Mutating an antibody against a ferredoxin subunit

The target was the non-heme iron oxygenase ferredoxin subunit from Actinomycetota: MTELTRLCALDDIDPEAGLRVDVGELRIALVRIDDDVYAIGDRCSHADVSLADGEVDVDDCAIECPKHGSLFSLTTGEPLSMPAVRPVPVYSIEVVGPDVMLRPAAADQAPDVPAQESS

The starting antibody Fv, numbered sequentially along each chain, was: VH: EVQLVESGAEVKKPGASVKVSCKASGYTFTNYSMHWVRQAPGQRLEWMGWIYFKNGKTKYSQKFQDRVTITRDTSASTAYMELSSLRSEDTAIYYCARESYYEGEIGGELTLIDEYYWGQGTLVTVSS VL: QSALTQPASVSGSPGQSITISCTGTSSDIGRYDYVSWFQQHPGKAPKLMLYDVSKRASGVSSRFSGSKSGNTASLTISGLQAEDEADYYCSSLESGQQYVFGGGTKLTVL

Predicted starting complex, target first:
Amino acid sequence: MTELTRLCALDDIDPEAGLRVDVGELRIALVRIDDDVYAIGDRCSHADVSLADGEVDVDDCAIECPKHGSLFSLTTGEPLSMPAVRPVPVYSIEVVGPDVMLRPAAADQAPDVPAQESS
Amino acid sequence: EVQLVESGAEVKKPGASVKVSCKASGYTFTNYSMHWVRQAPGQRLEWMGWIYFKNGKTKYSQKFQDRVTITRDTSASTAYMELSSLRSEDTAIYYCARESYYEGEIGGELTLIDEYYWGQGTLVTVSS
Amino acid sequence: QSALTQPASVSGSPGQSITISCTGTSSDIGRYDYVSWFQQHPGKAPKLMLYDVSKRASGVSSRFSGSKSGNTASLTISGLQAEDEADYYCSSLESGQQYVFGGGTKLTVL
């Protein structure tokens, strides 16, 4: 069963700013530019800090790590500058009425692999 | 071992342009920034801009943004810096510097290590 | 444009410790933990000594250490040796994805 999960209201996210939300094990940075919302992993891959607290770079569609200034693409999660070297996850979201909804990752599907346990 | 080999010294007249090249040797991955930094005789280091080699994105110093263009050729592992509308104050040594962070691990603790290589510098002299 | 402030010169005797300060603003050193220190001997390109405020570059002696407090970063060299005599530059990320260098400090070992 795949269902959308409500993260927040769109109006909870200030314009050109980030908002951290936690859903289960997921730590998500929601970033608003105009009426568009982007969702990336909130933990900077360079240091354990919240990307949601960083400055939004509207021109590059990115947010900077507040500790070291690495830019992360809001669309790909890739670092656009040093010192970060690893991407952050990108999450699929949609706005439904006033709400920002998380789409689940590829659903829990029975594995289509041979019945061989790894050892 | 990485070496950065810059193009040779240049003598230019005011109003001309100069294009300095910086070729990296030793290995070919592209997750690095190439900075351009200049140093006038007896003066401090000045940052001019950088290019991130993987995606070609550039950032320029506000002082130089109207006159500098930084480009790269990934197949040749070469970055270029072009400075236009030269003045006598632009007489300096122009360095390229490659900054690369990579994950290092010994015994299970992951850490990021900064490697920084500098070219030997290119003297650009601007005189009438 | 912004520049980081360093003392013009510092001196010490072999075996002593010295500290070089690097003062910026809340838009650079006070904002980011992205401070680097470079050593430059006459006629040579700079060499990275410290990065990320306090991390030593590969092959750099543990005599070199770094820290920051507020808008000021510091480079400390203990057990001074003759080969430490050089110019030292700090640098920092500044908001707007800018990099800024200090004016440089000449270290003399007497």

Nothing here was measured in a laboratory; the structures and the effects on binding were all computed predictions.

The first mutant combined heavy-chain N31I with light-chain R31S and Q97Y. Asn31 had grazed the target, Arg31 had formed salt bridges with target Glu55 and Glu64, and Gln97 had hydrogen-bonded to target Glu64 and the Gly69 backbone. The result was a large predicted loss. The mutant could not be placed reliably, but removing partners of those acidic residues was a plausible cause.

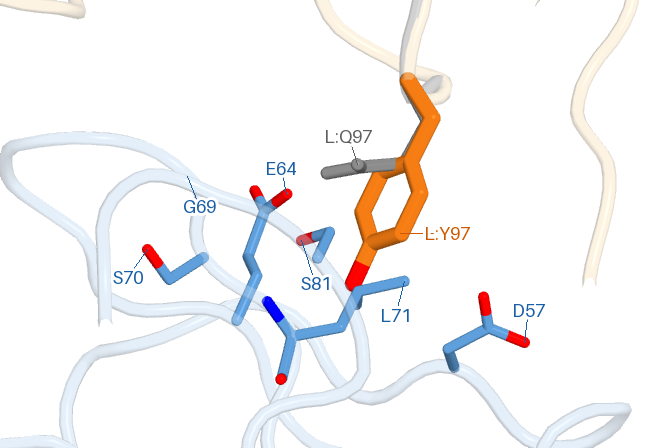
Light-chain Q97Y is overlaid on the starting pose near target Glu64 and Gly69, with the old side chain gray, the new orange and the target blue. The close-ups each come from a single predicted structure, whose polar contacts are dashed; only those that persist from model to model count as bonds in the text.

Next came heavy-chain Y32R, Y101I and L112V with light-chain D33E. Both tyrosines had touched target Met82, Tyr32 only lightly, while Leu112 had met target His46 and Asp33 target Lys67 and His68. By the model, this mutant was less likely to bind than the start. The replacements kept those partners, so the contacts offered no clear explanation.

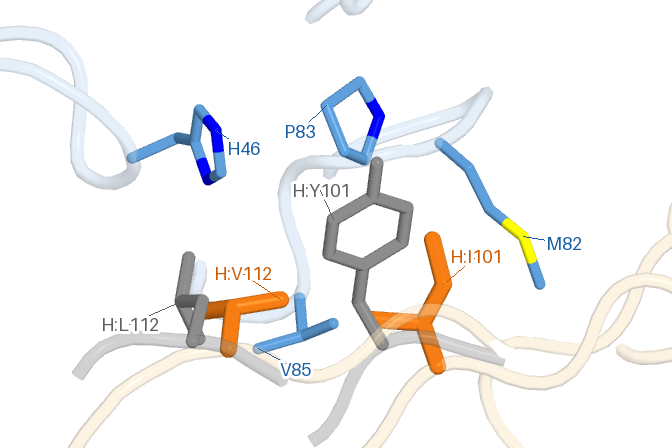
Heavy-chain Y101I and L112V are shown with target His46, Met82 and Pro83.

Heavy-chain K54R and E99V were tried with light-chain D52R. Lys54 had paired with target Glu78, while Glu99 had brushed target Met82 and Asp52 target His46 and His68. The set was predicted to be deleterious. Arg54 kept the salt bridge, but Arg52 found no lasting partner, and light-chain Leu93 and Gln97 lost contacts with target Gly69, which may have been the cost.

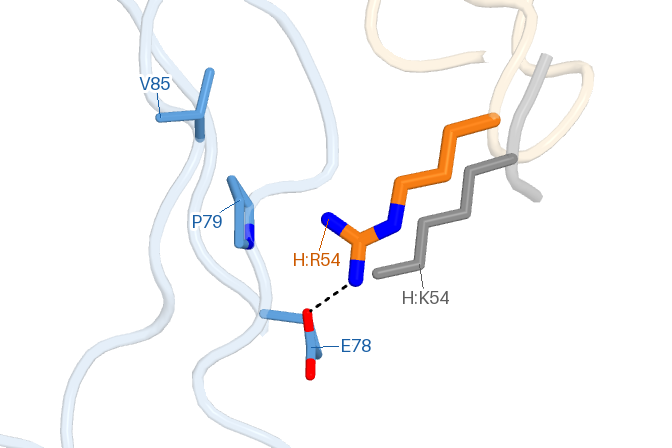
Heavy-chain K54R is shown beside target Glu78.

The fourth mutant carried heavy-chain Y32A, K57F and D114S and light-chain K55E. Only Lys57 had engaged the target appreciably, through a salt bridge to its Asp60. A predicted gain made this the running best. Phe57 lay against target Asp60, Leu71 and Leu80, suggesting that covering the leucines with a ring was worth more than the charge pair, although no mutation was tested alone.

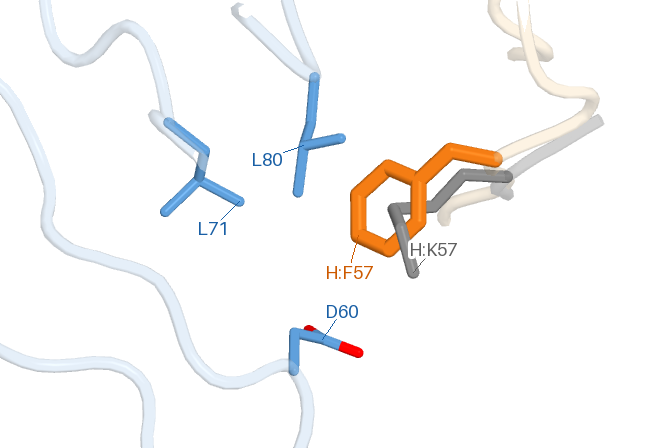
Heavy-chain K57F is shown among target Asp60, Leu71 and Leu80.

Onto that design went heavy-chain T30I and light-chain E94D and Y99T. Of the old residues, only Tyr99 had even grazed the target, at its Met82. The outcome was a predicted loss. None of the replacements made steady contact, so the cause may have been indirect, perhaps a change in the shape of CDR-L3.

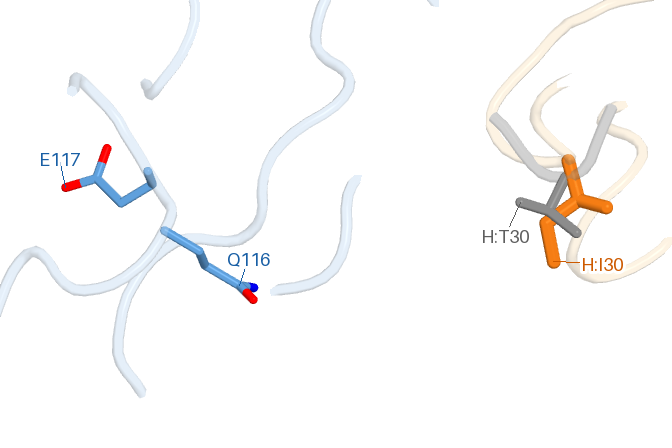
Heavy-chain T30I is shown with target Gln116 and Glu117.

Heavy-chain N31Y then accompanied light-chain L93Y and Q97I. Asn31 had skimmed target Met82 and Val85, Leu93 had rested on target Gly69, and Gln97 had hydrogen-bonded to target Glu64, Ser81 and Gly69. This mutant was far less likely to bind, by the model. Tyr31 packed more closely and Tyr93 gained hydrogen bonds, but Ile97 retained only target Leu71. Losing the glutamine's polar network probably outweighed those additions.

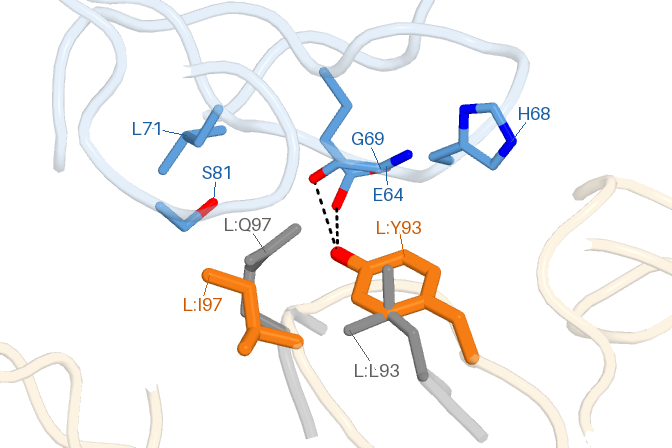
Light-chain Q97I and L93Y are shown with target Glu64, Gly69 and Leu71.

The next mutations were heavy-chain E103I and light-chain Y34S and D52T. Glu103 had paired with target Arg86, Tyr34 had covered target Met82 and Pro83, and Asp52 had hydrogen-bonded to target His46. The combination was predicted to be neutral and was not kept. Those interactions disappeared while Thr52 settled against target His68, so they seemed dispensable or replaceable.

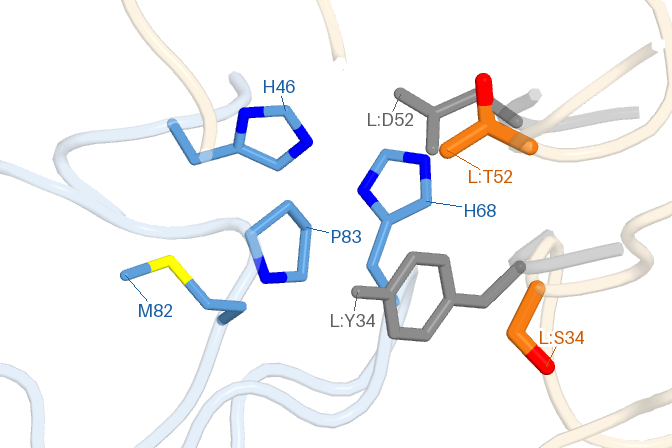
Light-chain Y34S and D52T are shown with target His46, His68, Met82 and Pro83.

Light-chain Y34S returned with light-chain Y32D and heavy-chain Y101F. Tyr32 had lain against target Glu64 and Gly69, hydrogen-bonding to the former, and the other tyrosines had both touched target Pro83. A predicted loss followed. Phe101 still reached that proline, but Asp32 put a negative charge beside target Glu64, making repulsion a likely contributor.

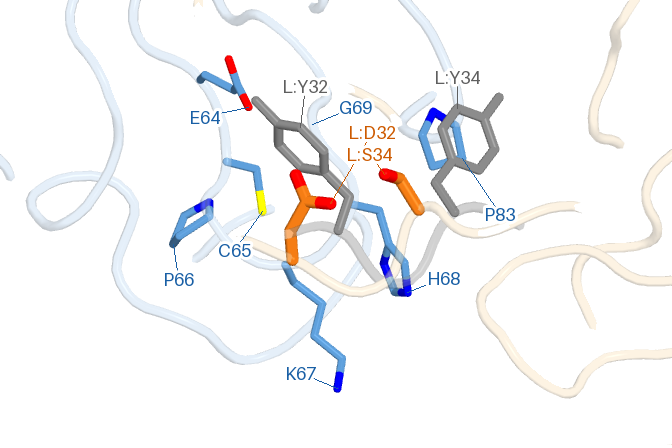
Light-chain Y32D and Y34S are shown near target Glu64 and Lys67.

Another mutant joined heavy-chain T30Y and Y52F to light-chain Y32F. Thr30 had lacked a steady partner, Tyr52 had contacted target Leu80 and Met82, and Tyr32 had bonded to target Glu64. The changes were predicted to be deleterious. Both phenylalanines preserved the packing, but the hydrogen bond to Glu64 vanished, hinting that the light-chain hydroxyl mattered.

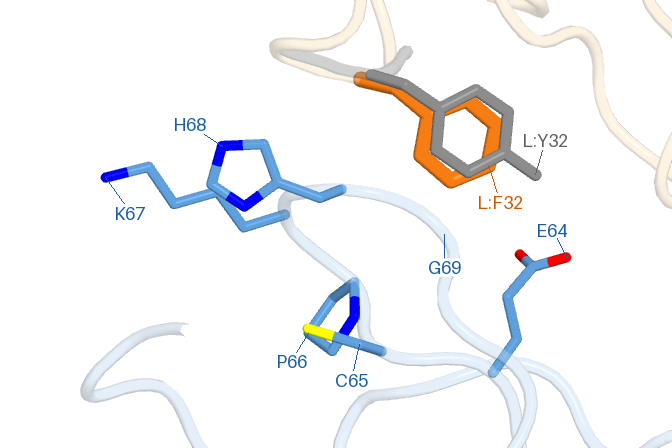
Light-chain Y32F is shown with target Glu64 and Gly69.

Heavy-chain T30S, N55G and L112H followed. Thr30 had made no stable contact, Asn55 had brushed target Pro79 and Leu80, and Leu112 had leaned on target His46. By the model, this mutant was about as likely to bind as the running best, which stayed. His112 still packed against that histidine, so the position apparently tolerated a more polar side chain.

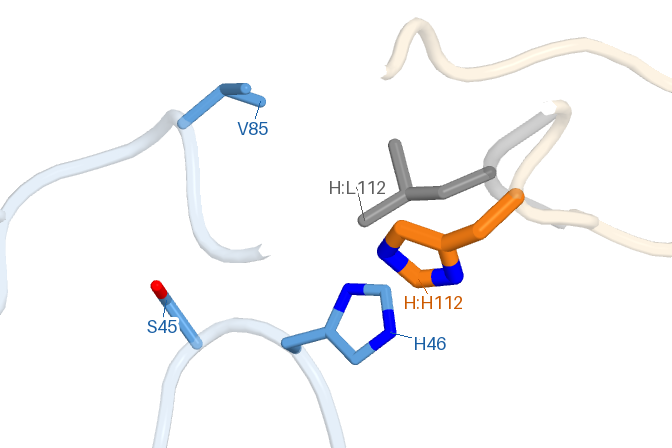
Heavy-chain L112H is shown beside target His46.

Heavy-chain T30I was then combined with heavy-chain S33L and light-chain Y34N. Thr30 had been free of the target, Ser33 had scarcely reached target Met82, and Tyr34 had covered target Met82 and Pro83. The set was predicted to be beneficial and became the running best. Ile30 remained unengaged, Leu33 packed against target Met82, and Asn34 hydrogen-bonded to the target's His68 backbone. A hydrophobic partner for methionine and an amide for the backbone could both have helped.

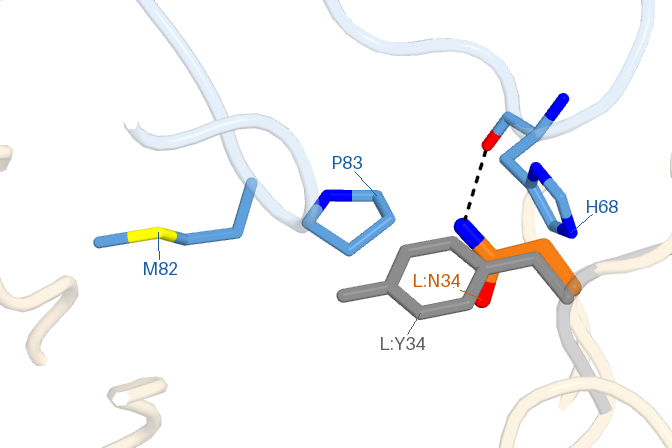
Light-chain Y34N is shown with target His68, Met82 and Pro83.

That design received heavy-chain N31I, K59F and E99L. Lys59 had formed salt bridges with target Asp57 and Asp60, while Glu99 and, faintly, Asn31 had touched target Met82. The predicted loss was large. Leu99 kept its contact and Ile31 had none, while Phe59 traded both aspartates for target Leu71. Unlike the lysine at heavy-chain position 57, this one appeared to be needed for its charge, although every mutant altering Asn31 had also fared badly.

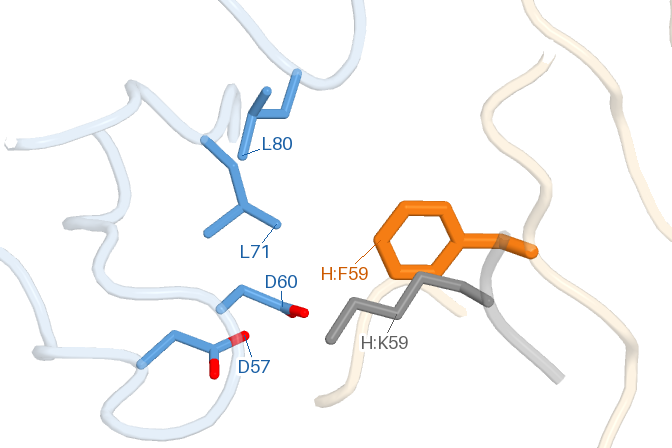
Heavy-chain K59F is shown with target Asp57, Asp60 and Leu71.

Heavy-chain L33F was tested with light-chain D33R and D52A. Leu33 had met target Met82, Asp33 had shared a backbone hydrogen bond with target Lys67, and Asp52 had engaged target His46 and His68. This was predicted to be strongly deleterious. The antibody shifted, bringing Phe33 onto target Leu80, Ser81 and Ala84 and Arg33 onto target Pro66, while heavy-chain Trp50 and Tyr52 lost contacts. The bulkier residues may not have fitted the earlier arrangement.

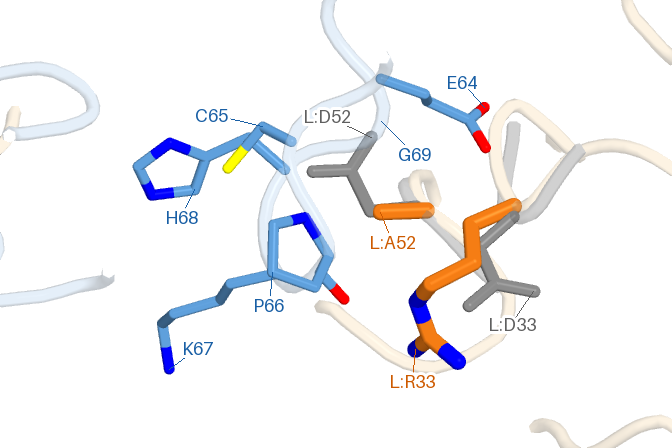
Light-chain D33R and D52A are shown near target Pro66, Lys67 and His68, with the old binder overlaid on the new pose.

Heavy-chain T58K, Y102L and E115D changed residues that had lacked steady target contacts. This mutant was more likely to bind, by the model, and was kept. Leu102 only grazed target Gln116 and Glu117, but neighboring heavy-chain Glu103 gained packing against target Val85 and Arg86. An adjustment of CDR-H3 was possible, though the contacts did not settle the cause.

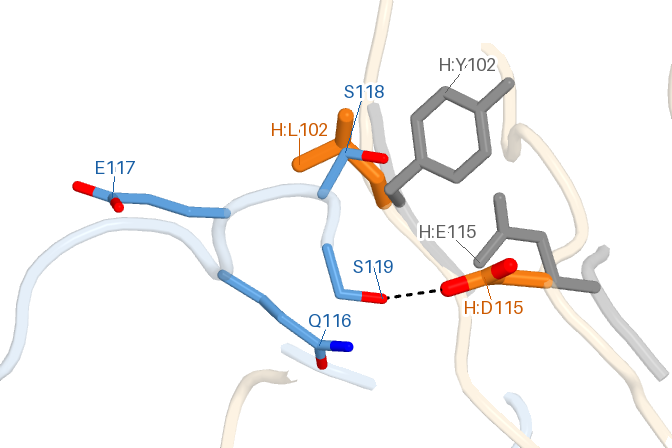
Heavy-chain Y102L and E115D are shown with target Gln116 and Glu117.

That mutant was the overall best, with a confidently modelled interface and a large predicted gain over the start. It carried heavy-chain T30I, Y32A, S33L, K57F, T58K, Y102L, D114S and E115D, plus light-chain Y34N and K55E.

Its sequence was: VH: EVQLVESGAEVKKPGASVKVSCKASGYTFINALMHWVRQAPGQRLEWMGWIYFKNGFKKYSQKFQDRVTITRDTSASTAYMELSSLRSEDTAIYYCARESYLEGEIGGELTLISDYYWGQGTLVTVSS VL: QSALTQPASVSGSPGQSITISCTGTSSDIGRYDNVSWFQQHPGKAPKLMLYDVSERASGVSSRFSGSKSGNTASLTISGLQAEDEADYYCSSLESGQQYVFGGGTKLTVL

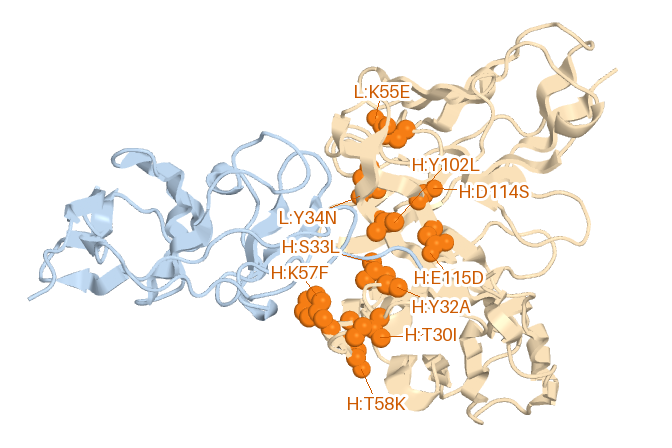
The final complex is shown with the target pale blue, the binder pale orange and the mutated side chains as orange spheres.

So what did this target want? With the caution that mutations always came in groups, the predictions favored hydrophobic cover for target Leu71, Leu80, Met82 and Pro83, supplied by heavy-chain Leu33, Tyr52, Phe57 and Tyr101. They favored positive charges at heavy-chain 59 and light-chain 31 facing the target's acidic residues, hydrogen bonds from light-chain Tyr32 and Gln97 to target Glu64, and a small amide at light-chain 34 for the target's His68 backbone. Heavy-chain positions 103 and 112 looked more forgiving. The predictions argued against stripping the target's Glu64 or Asp57 of polar partners, placing an acid beside its Glu64, and putting bulkier residues than leucine at heavy-chain 33 and aspartate at light-chain 33.